# Mutating a nanobody against maleate isomerase

Target, maleate isomerase from Pseudomonadota: MTIHSLHDTTPLLVNREGLSFDIDNGIGTLANLGLLVLRTDQTIEDEFRFALPSSDVALYEARLYSDVEITPANLMKMSDEIPGTVGLLPDVAFDVIGFACTSGSLVIGEDRIAERVHEVLPSVKVTNPVTAVRAAMEALGARRMALLTPYMPEINHSLRASLMARGMDIPVMGSFHEPDDNRVARITPVSIERAILELGSSDECDAVFVSCTSMRVARIVEQVEAKLGKPVTSSNHALAWHMLRLAGYSQPMPGLGQLFTLPGG

Starting nanobody, numbered sequentially like the target: QVQLVQSGGGLVQAGGSLRLSCAASVRDLIIFSMGWYRQAPGKQRELVADILREGITAYADSGKGRFTISRDNAKNTVYLQMNRLKPEDTAVYYCHAIWNISHQKSAWGQGTQVTVSS

In silico complex, binder last:
Amino acid sequence: MTIHSLHDTTPLLVNREGLSFDIDNGIGTLANLGLLVLRTDQTIEDEFRFALPSSDVALYEARLYSDVEITPANLMKMSDEIPGTVGLLPDVAFDVIGFACTSGSLVIGEDRIAERVHEVLPSVKVTNPVTAVRAAMEALGARRMALLTPYMPEINHSLRASLMARGMDIPVMGSFHEPDDNRVARITPVSIERAILELGSSDECDAVFVSCTSMRVARIVEQVEAKLGKPVTSSNHALAWHMLRLAGYSQPMPGLGQLFTLPGG
Amino acid sequence: QVQLVQSGGGLVQAGGSLRLSCAASVRDLIIFSMGWYRQAPGKQRELVADILREGITAYADSGKGRFTISRDNAKNTVYLQMNRLKPEDTAVYYCHAIWNISHQKSAWGQGTQVTVSS
């Protein structure tokens, strides 16, 4: 008995179940990296695509909920979401988890973020942009930073104070004063380069730090360093470097500036 | 929306003291930092003092040693104790609070006049 479909369809003429196969180790043979990203971030994936070497270093990510409505982010609210967000990552042996929010790292605290991740992945190494930039400056031998941000002046003063409280000396600061997150993600690399050169030329600093995961920096670091003669990094660039180093990937990488030639800590 | 309500200020003779207060309209909001800015006639608004939630402070040079900032996290209230006031401290003083840096969520108080007479 043949059952005809209402639409003409090709009959199944060949079906070969149980095809033979072999198994290998998949992607991430050198490292498995997990990244917790703000749901509003439009930039970090492209920055990491440039900064990571190959599929031998696998990247998996999950997005943190962020309420932008009238109820501003609560310290405990974002911290409370970390374990659940980690739980959305695939069941692989993670080497490193990165918490990709500079301001969240300052509010929650670097140690507290690691504790929340360890509730789900007790043995994984944990980093964030604040921990990463501090490690980057130590590796670079840089002591006095110029800080570039997109933020309004009052935001910058508080951010600078918070970074200095965490051991970073910031005698030089500049900002684009762009209050709109979407416009920040669209600030051109040429504009960012020009600002880095202007700030970094000061004798009062020996490195430049671009603080904001929405700014496109990783692709221009090498060329800007060549013009400036000083190290340059960003929230995304330092985070990617630190995650690689914590995962045991210490091979120097061309095209990513001075920091990516260093073994890290 | 978060509203900042300021109190304190007024007229004082040089060498005198004033205490400014600023309370946020919501109590359950975790505020990253609170601070004080001032603006004298014909000048730009400038930082006076800032205090992070964990109590870490920063002071502008003009008030360092004379001004003390503090906050009560349970009340979301910030205070500025100003001692040994000088005529150059005359300005409108504004409270500022930040609860999200990445999205630049912040608010300003209405301003409080401080006048220091010689």

All structures and binding effects described here were computed, not measured.

## 1. Positions 32 and 98

The first design changed phenylalanine 32 to glycine in CDR1 and isoleucine 98 to leucine in CDR3. Phe32 had rested against target Leu106, Val107 and Ser158, and Ile98 against target Ile155. Weaker binding was computed, so the starting sequence remained the template. No reliable pose emerged, though removing the ring plausibly cost hydrophobic packing.

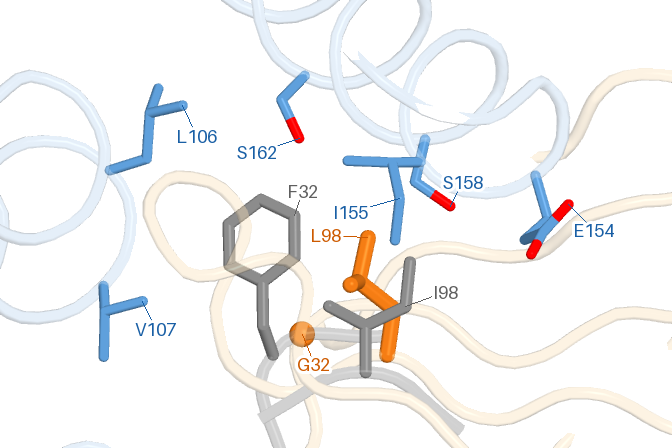
Isoleucine 98 to leucine and phenylalanine 32 to glycine beside target Leu106, Val107, Ile155 and Ser158, with old side chains gray, new ones orange and target residues blue. In every panel, a dashed line is a polar contact in that particular model; the text counts only contacts that most of the models share.

## 2. Positions 30 and 104

Isoleucine 30, which touched target Asn74, went to valine, and glutamine 104 to glutamate. Gln104 had packed against target Tyr151, Ile155 and Pro179 while hydrogen-bonding to the backbone of Met152 and Glu178. With these mutations, the nanobody became a weaker predicted binder, and both were dropped. Its placement was uncertain, but glutamate lacks the amide donor that such backbone bonds may require.

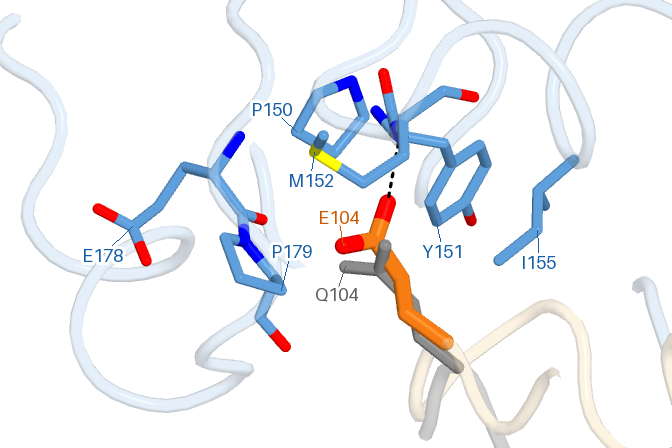
Glutamine 104 to glutamate among target Tyr151, Met152, Ile155, Glu178 and Pro179.

## 3. Positions 30 and 99

Isoleucine 30 to valine was next paired with tryptophan 99 to tyrosine, where Trp99 had only grazed target Pro72. Predicted binding was about level with the template, which stayed. Val30 lay along target residues 70 to 72 and Leu75, bonding backbone to backbone with Ile70, while Tyr99 met target Glu69. Since valine was tolerated here, Glu104 was the likelier culprit in design 2.

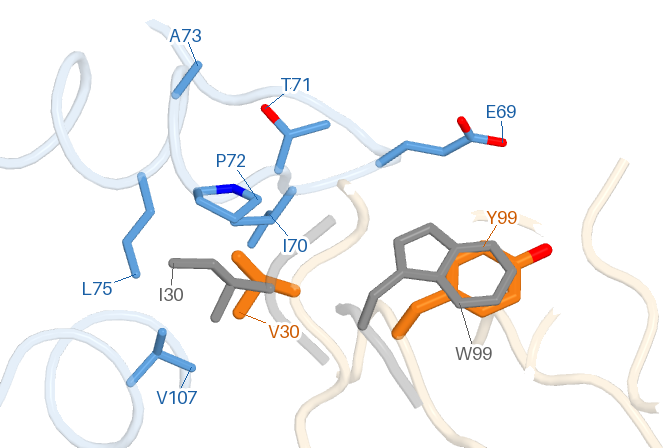
Isoleucine 30 to valine and tryptophan 99 to tyrosine near target Glu69, Ile70, Pro72 and Leu75.

## 4. Positions 30 and 50

This design changed isoleucine 30, beside target Asn74, to phenylalanine, and CDR2 aspartate 50, hydrogen-bonded to target Ser158, to valine. The modelled hold became far tighter, making this the template. Phe30 packed against target Ala73 and Met76, while Val50 only brushed target His157, Ser158 and Ala161. The ring may have covered nonpolar surface better, and valine may have avoided the cost of burying a charge; their shares could not be separated.

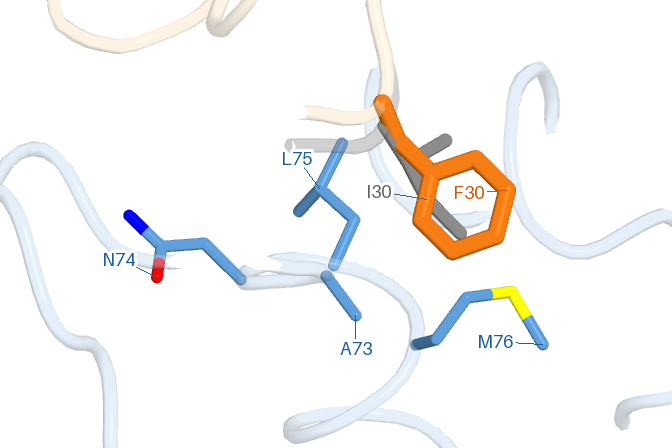
Isoleucine 30 to phenylalanine beside target Ala73, Asn74, Leu75 and Met76.

## 5. Positions 58 and 106

Alanine 58 went to glycine in CDR2, and serine 106 to leucine in CDR3. They had made only glancing contact with target Ala161 and Ile155, respectively. The prediction was a badly impaired binder, and the template stood. Leu106 reached target Glu154 and Ile155, but binder Tyr37 and His96 each lost a contact with Glu154. Gly58 made no lasting contact and may have loosened its strand.

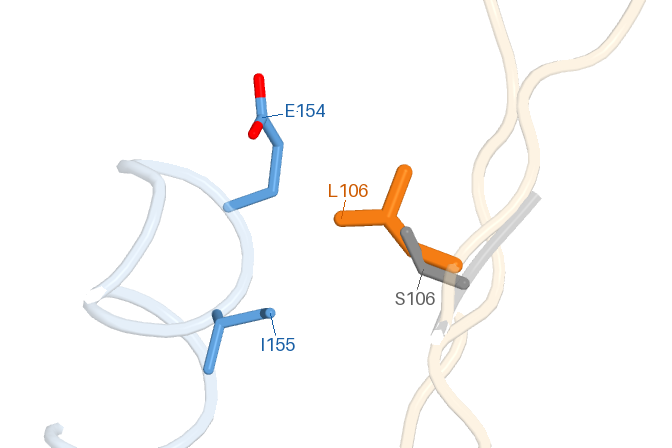
Serine 106 to leucine beside target Glu154 and Ile155.

## 6. Positions 32 and 103

Phenylalanine 32, against target Leu106, Val107 and Ser158, became tryptophan, and histidine 103 became arginine. His103 had touched target Thr40 and Val68 and hydrogen-bonded to Ser66 and Asp181. Tighter binding was computed, and the pair entered the template. Trp32 spanned target Val107, Ser158 and Ser162, and Arg103 formed salt bridges with target Asp67 and Asp181. Either a broader ring or complementary charge could have helped.

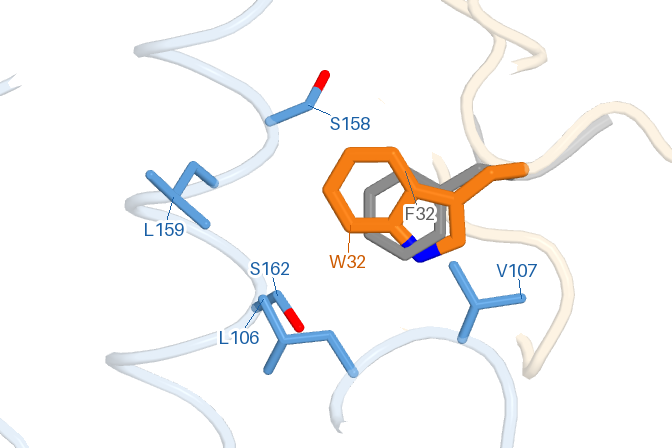
Phenylalanine 32 to tryptophan near target Leu106, Val107, Ser158 and Ser162.

## 7. Positions 50 and 100

Valine 50, lightly touching target Ser158 and Ala161, returned to aspartate, and asparagine 100, grazing target Asp67, also became aspartate. The nanobody became a much weaker predicted binder, so neither was kept. Asp50 regained its hydrogen bond to target Ser158, and Asp100 met target Ile70. That bond perhaps failed to repay stripping water from a carboxylate, and target Asp67 may have repelled Asp100.

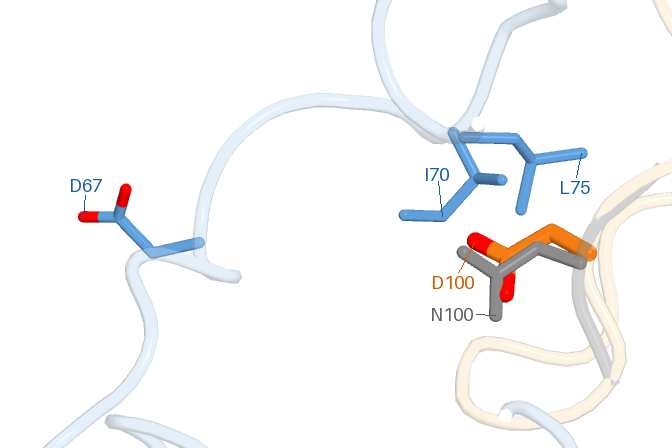
Asparagine 100 to aspartate near target Asp67, Ile70 and Leu75.

## 8. Positions 30 and 32

Phenylalanine 30 reverted to isoleucine and tryptophan 32 to phenylalanine. Phe30 had lain on target Met76 and Val107, and Trp32 on target Val107, Ser158 and Ser162. Predicted binding fell far below that of the template, which was retained. Ile30 shifted toward target Ile70, Pro72 and Leu75, and Phe32 packed only against target Leu106 and Val107. The smaller pair probably filled this surface less well.

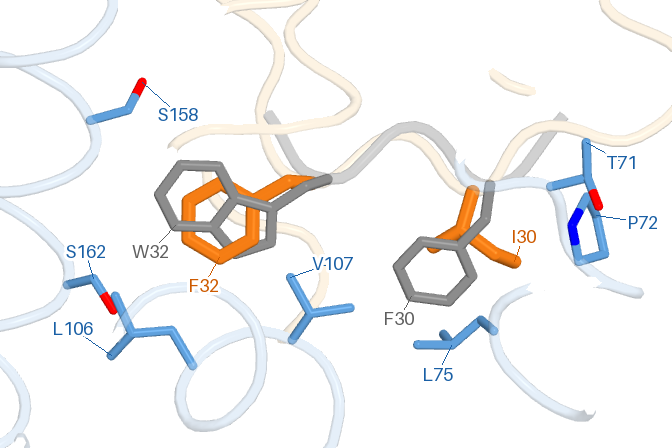
Phenylalanine 30 to isoleucine and tryptophan 32 to phenylalanine near target Pro72, Leu75, Val107 and Ser162.

## 9. Positions 54 and 104

Glutamate 54, salt-bridged to target Arg166, went to tryptophan, and glutamine 104, bonded to the backbone of target Met152 and Glu178, to methionine. The modelled hold was far looser, and both were discarded. No trustworthy pose was obtained, but neither replacement could have reproduced the original polar interactions.

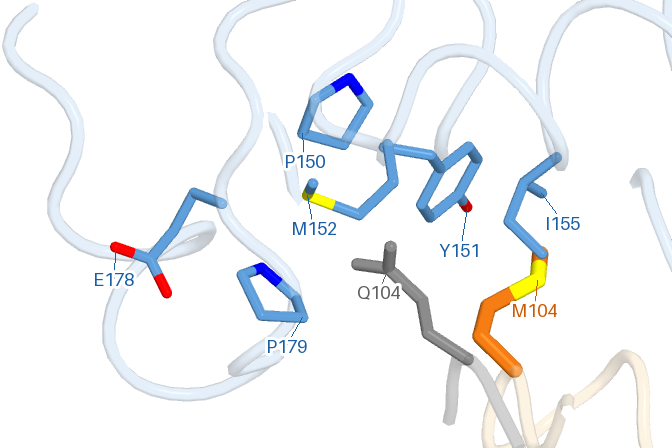
Glutamine 104 to methionine among target Tyr151, Met152, Glu178 and Pro179.

## 10. Positions 50 and 104

Valine 50, at the edge of target Ser158 and Ala161, became aspartate, while glutamine 104, nestled against target Tyr151, Ile155 and Pro179, became glycine. A severely impaired binder was predicted, leaving the template unchanged. As with the other Gln104 replacements, the pose was unresolved, suggesting that this side chain anchored CDR3, although Asp50 may also have hurt.

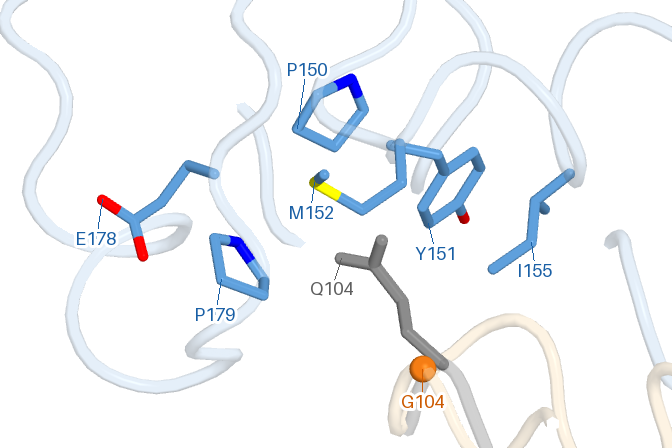
Glutamine 104 to glycine, superposed on the template's pose, among target Tyr151, Met152, Ile155 and Pro179.

## 11. Positions 30 and 100

Phenylalanine 30, on target Met76 and Val107, went to isoleucine, and asparagine 100, just reaching target Asp67, to lysine. Much weaker binding was computed, and neither was adopted. Ile30 moved onto target residues 70 to 72, and Lys100 hydrogen-bonded to the backbone of target Asp67 without forming a salt bridge. Losing the ring's packing seemed a likely cause, as in design 8.

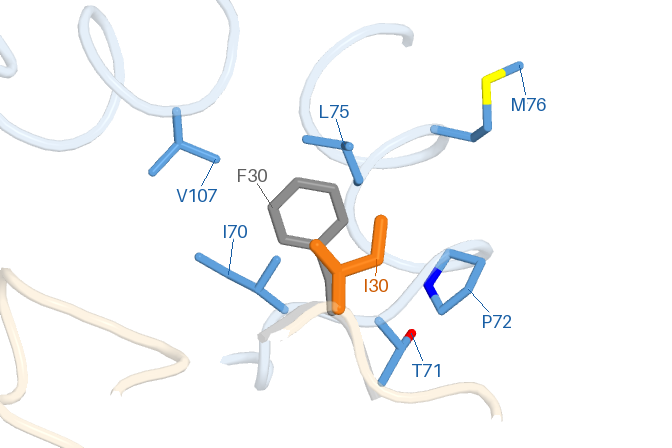
Phenylalanine 30 to isoleucine near target Ile70, Pro72, Met76 and Val107.

## 12. Positions 32 and 102

Tryptophan 32, across target Val107, Ser158 and Ser162, became phenylalanine, as did serine 102, which had skimmed target Leu38, Ser103, Tyr151 and Asp181. The nanobody became a far weaker predicted binder, and the template stayed. Phe32 no longer reached target Ser162. Phe102 packed against target Ile70, Met78, Cys101, Ser103 and Gly104, but binder Ile101 exchanged target Tyr151 for Ile155, so the added bulk may have displaced the loop.

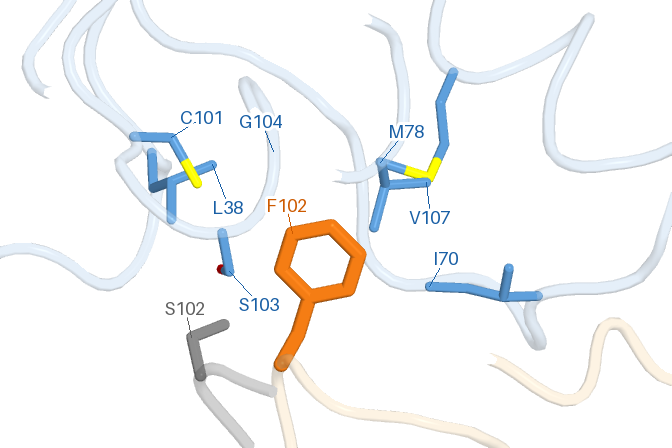
Serine 102 to phenylalanine among target Ile70, Met78, Cys101 and Ser103.

## 13. Positions 29 and 106

Leucine 29, which grazed target Pro72, went to asparagine, and serine 106, which had no persistent contact, to leucine. Predicted binding exceeded the template's, and both were carried forward. Asn29 settled against target Pro72 and Ala73, and Leu106 against target Met152 and Ile155, plausibly adding hydrophobic contact. The loss in design 5 may therefore have reflected Gly58 or the earlier template.

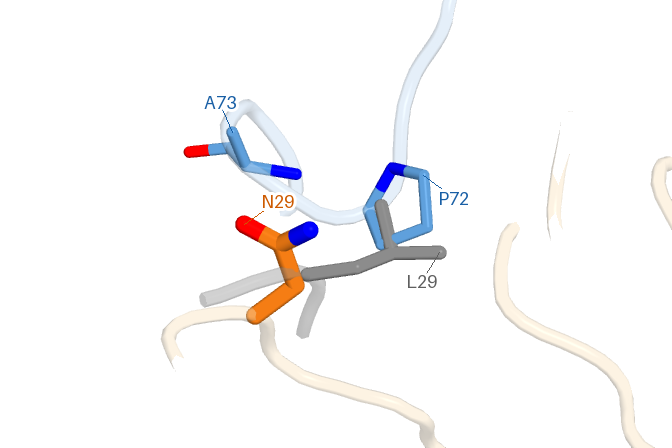
Leucine 29 to asparagine beside target Pro72 and Ala73.

## 14. Positions 29 and 106

Asparagine 29, on target Pro72 and Ala73, became isoleucine, and leucine 106, on target Met152 and Ile155, became phenylalanine. The modelled hold loosened, so neither was kept. Ile29 only brushed target Ile70 and Pro72, while Phe106 added target Glu154 to its contacts. Poorer fit at 29 or crowding at 106 could have been responsible.

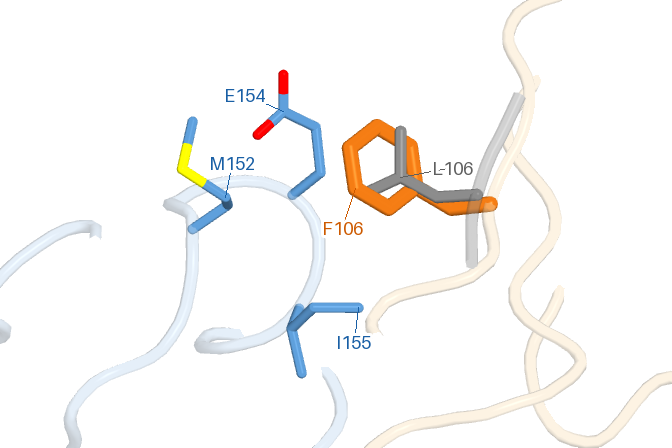
Leucine 106 to phenylalanine beside target Met152, Glu154 and Ile155.

## What the predictions favored

Design 13 was the best overall, with a confidently modelled interface and far tighter predicted binding than the start: QVQLVQSGGGLVQAGGSLRLSCAASVRDNFIWSMGWYRQAPGKQRELVAVILREGITAYADSGKGRFTISRDNAKNTVYLQMNRLKPEDTAVYYCHAIWNISRQKLAWGQGTQVTVSS

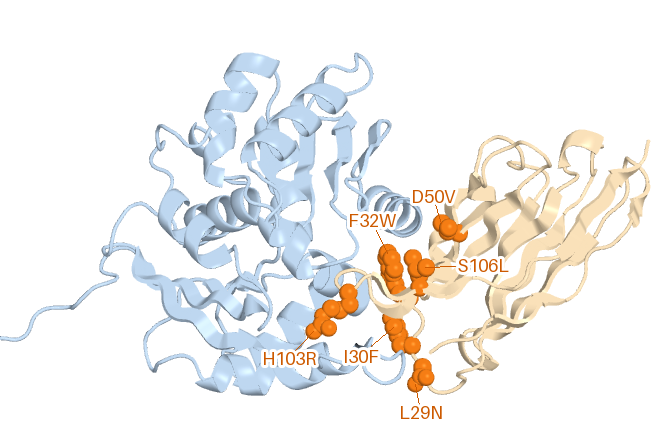
The final complex, with the target pale blue, the binder pale orange and the side chains that differ from the start as orange spheres.

Mutations always came in pairs, so individual preferences remain inferences. The predictions favored large aromatics in CDR1: Phe30 against target Leu75 and Met76, and Trp32 across target Val107, Ser158 and Ser162. They also favored a small, uncharged Val50, Asn29 against target Pro72 and Ala73, and aliphatic Leu106 on target Met152 and Ile155. Arg103 was less certain, since the final model placed it near the like charge of target Arg39, without its earlier salt bridges.

The favored designs all kept Gln104 bonded to the target backbone at Met152 and Glu178, Glu54 paired with target Arg166, and framework Tyr37 against target Glu154 and His157. The predictions argued against replacing Gln104, shrinking the CDR1 rings or restoring Asp50 and, more tentatively, against charge at 100 or bulk at 102.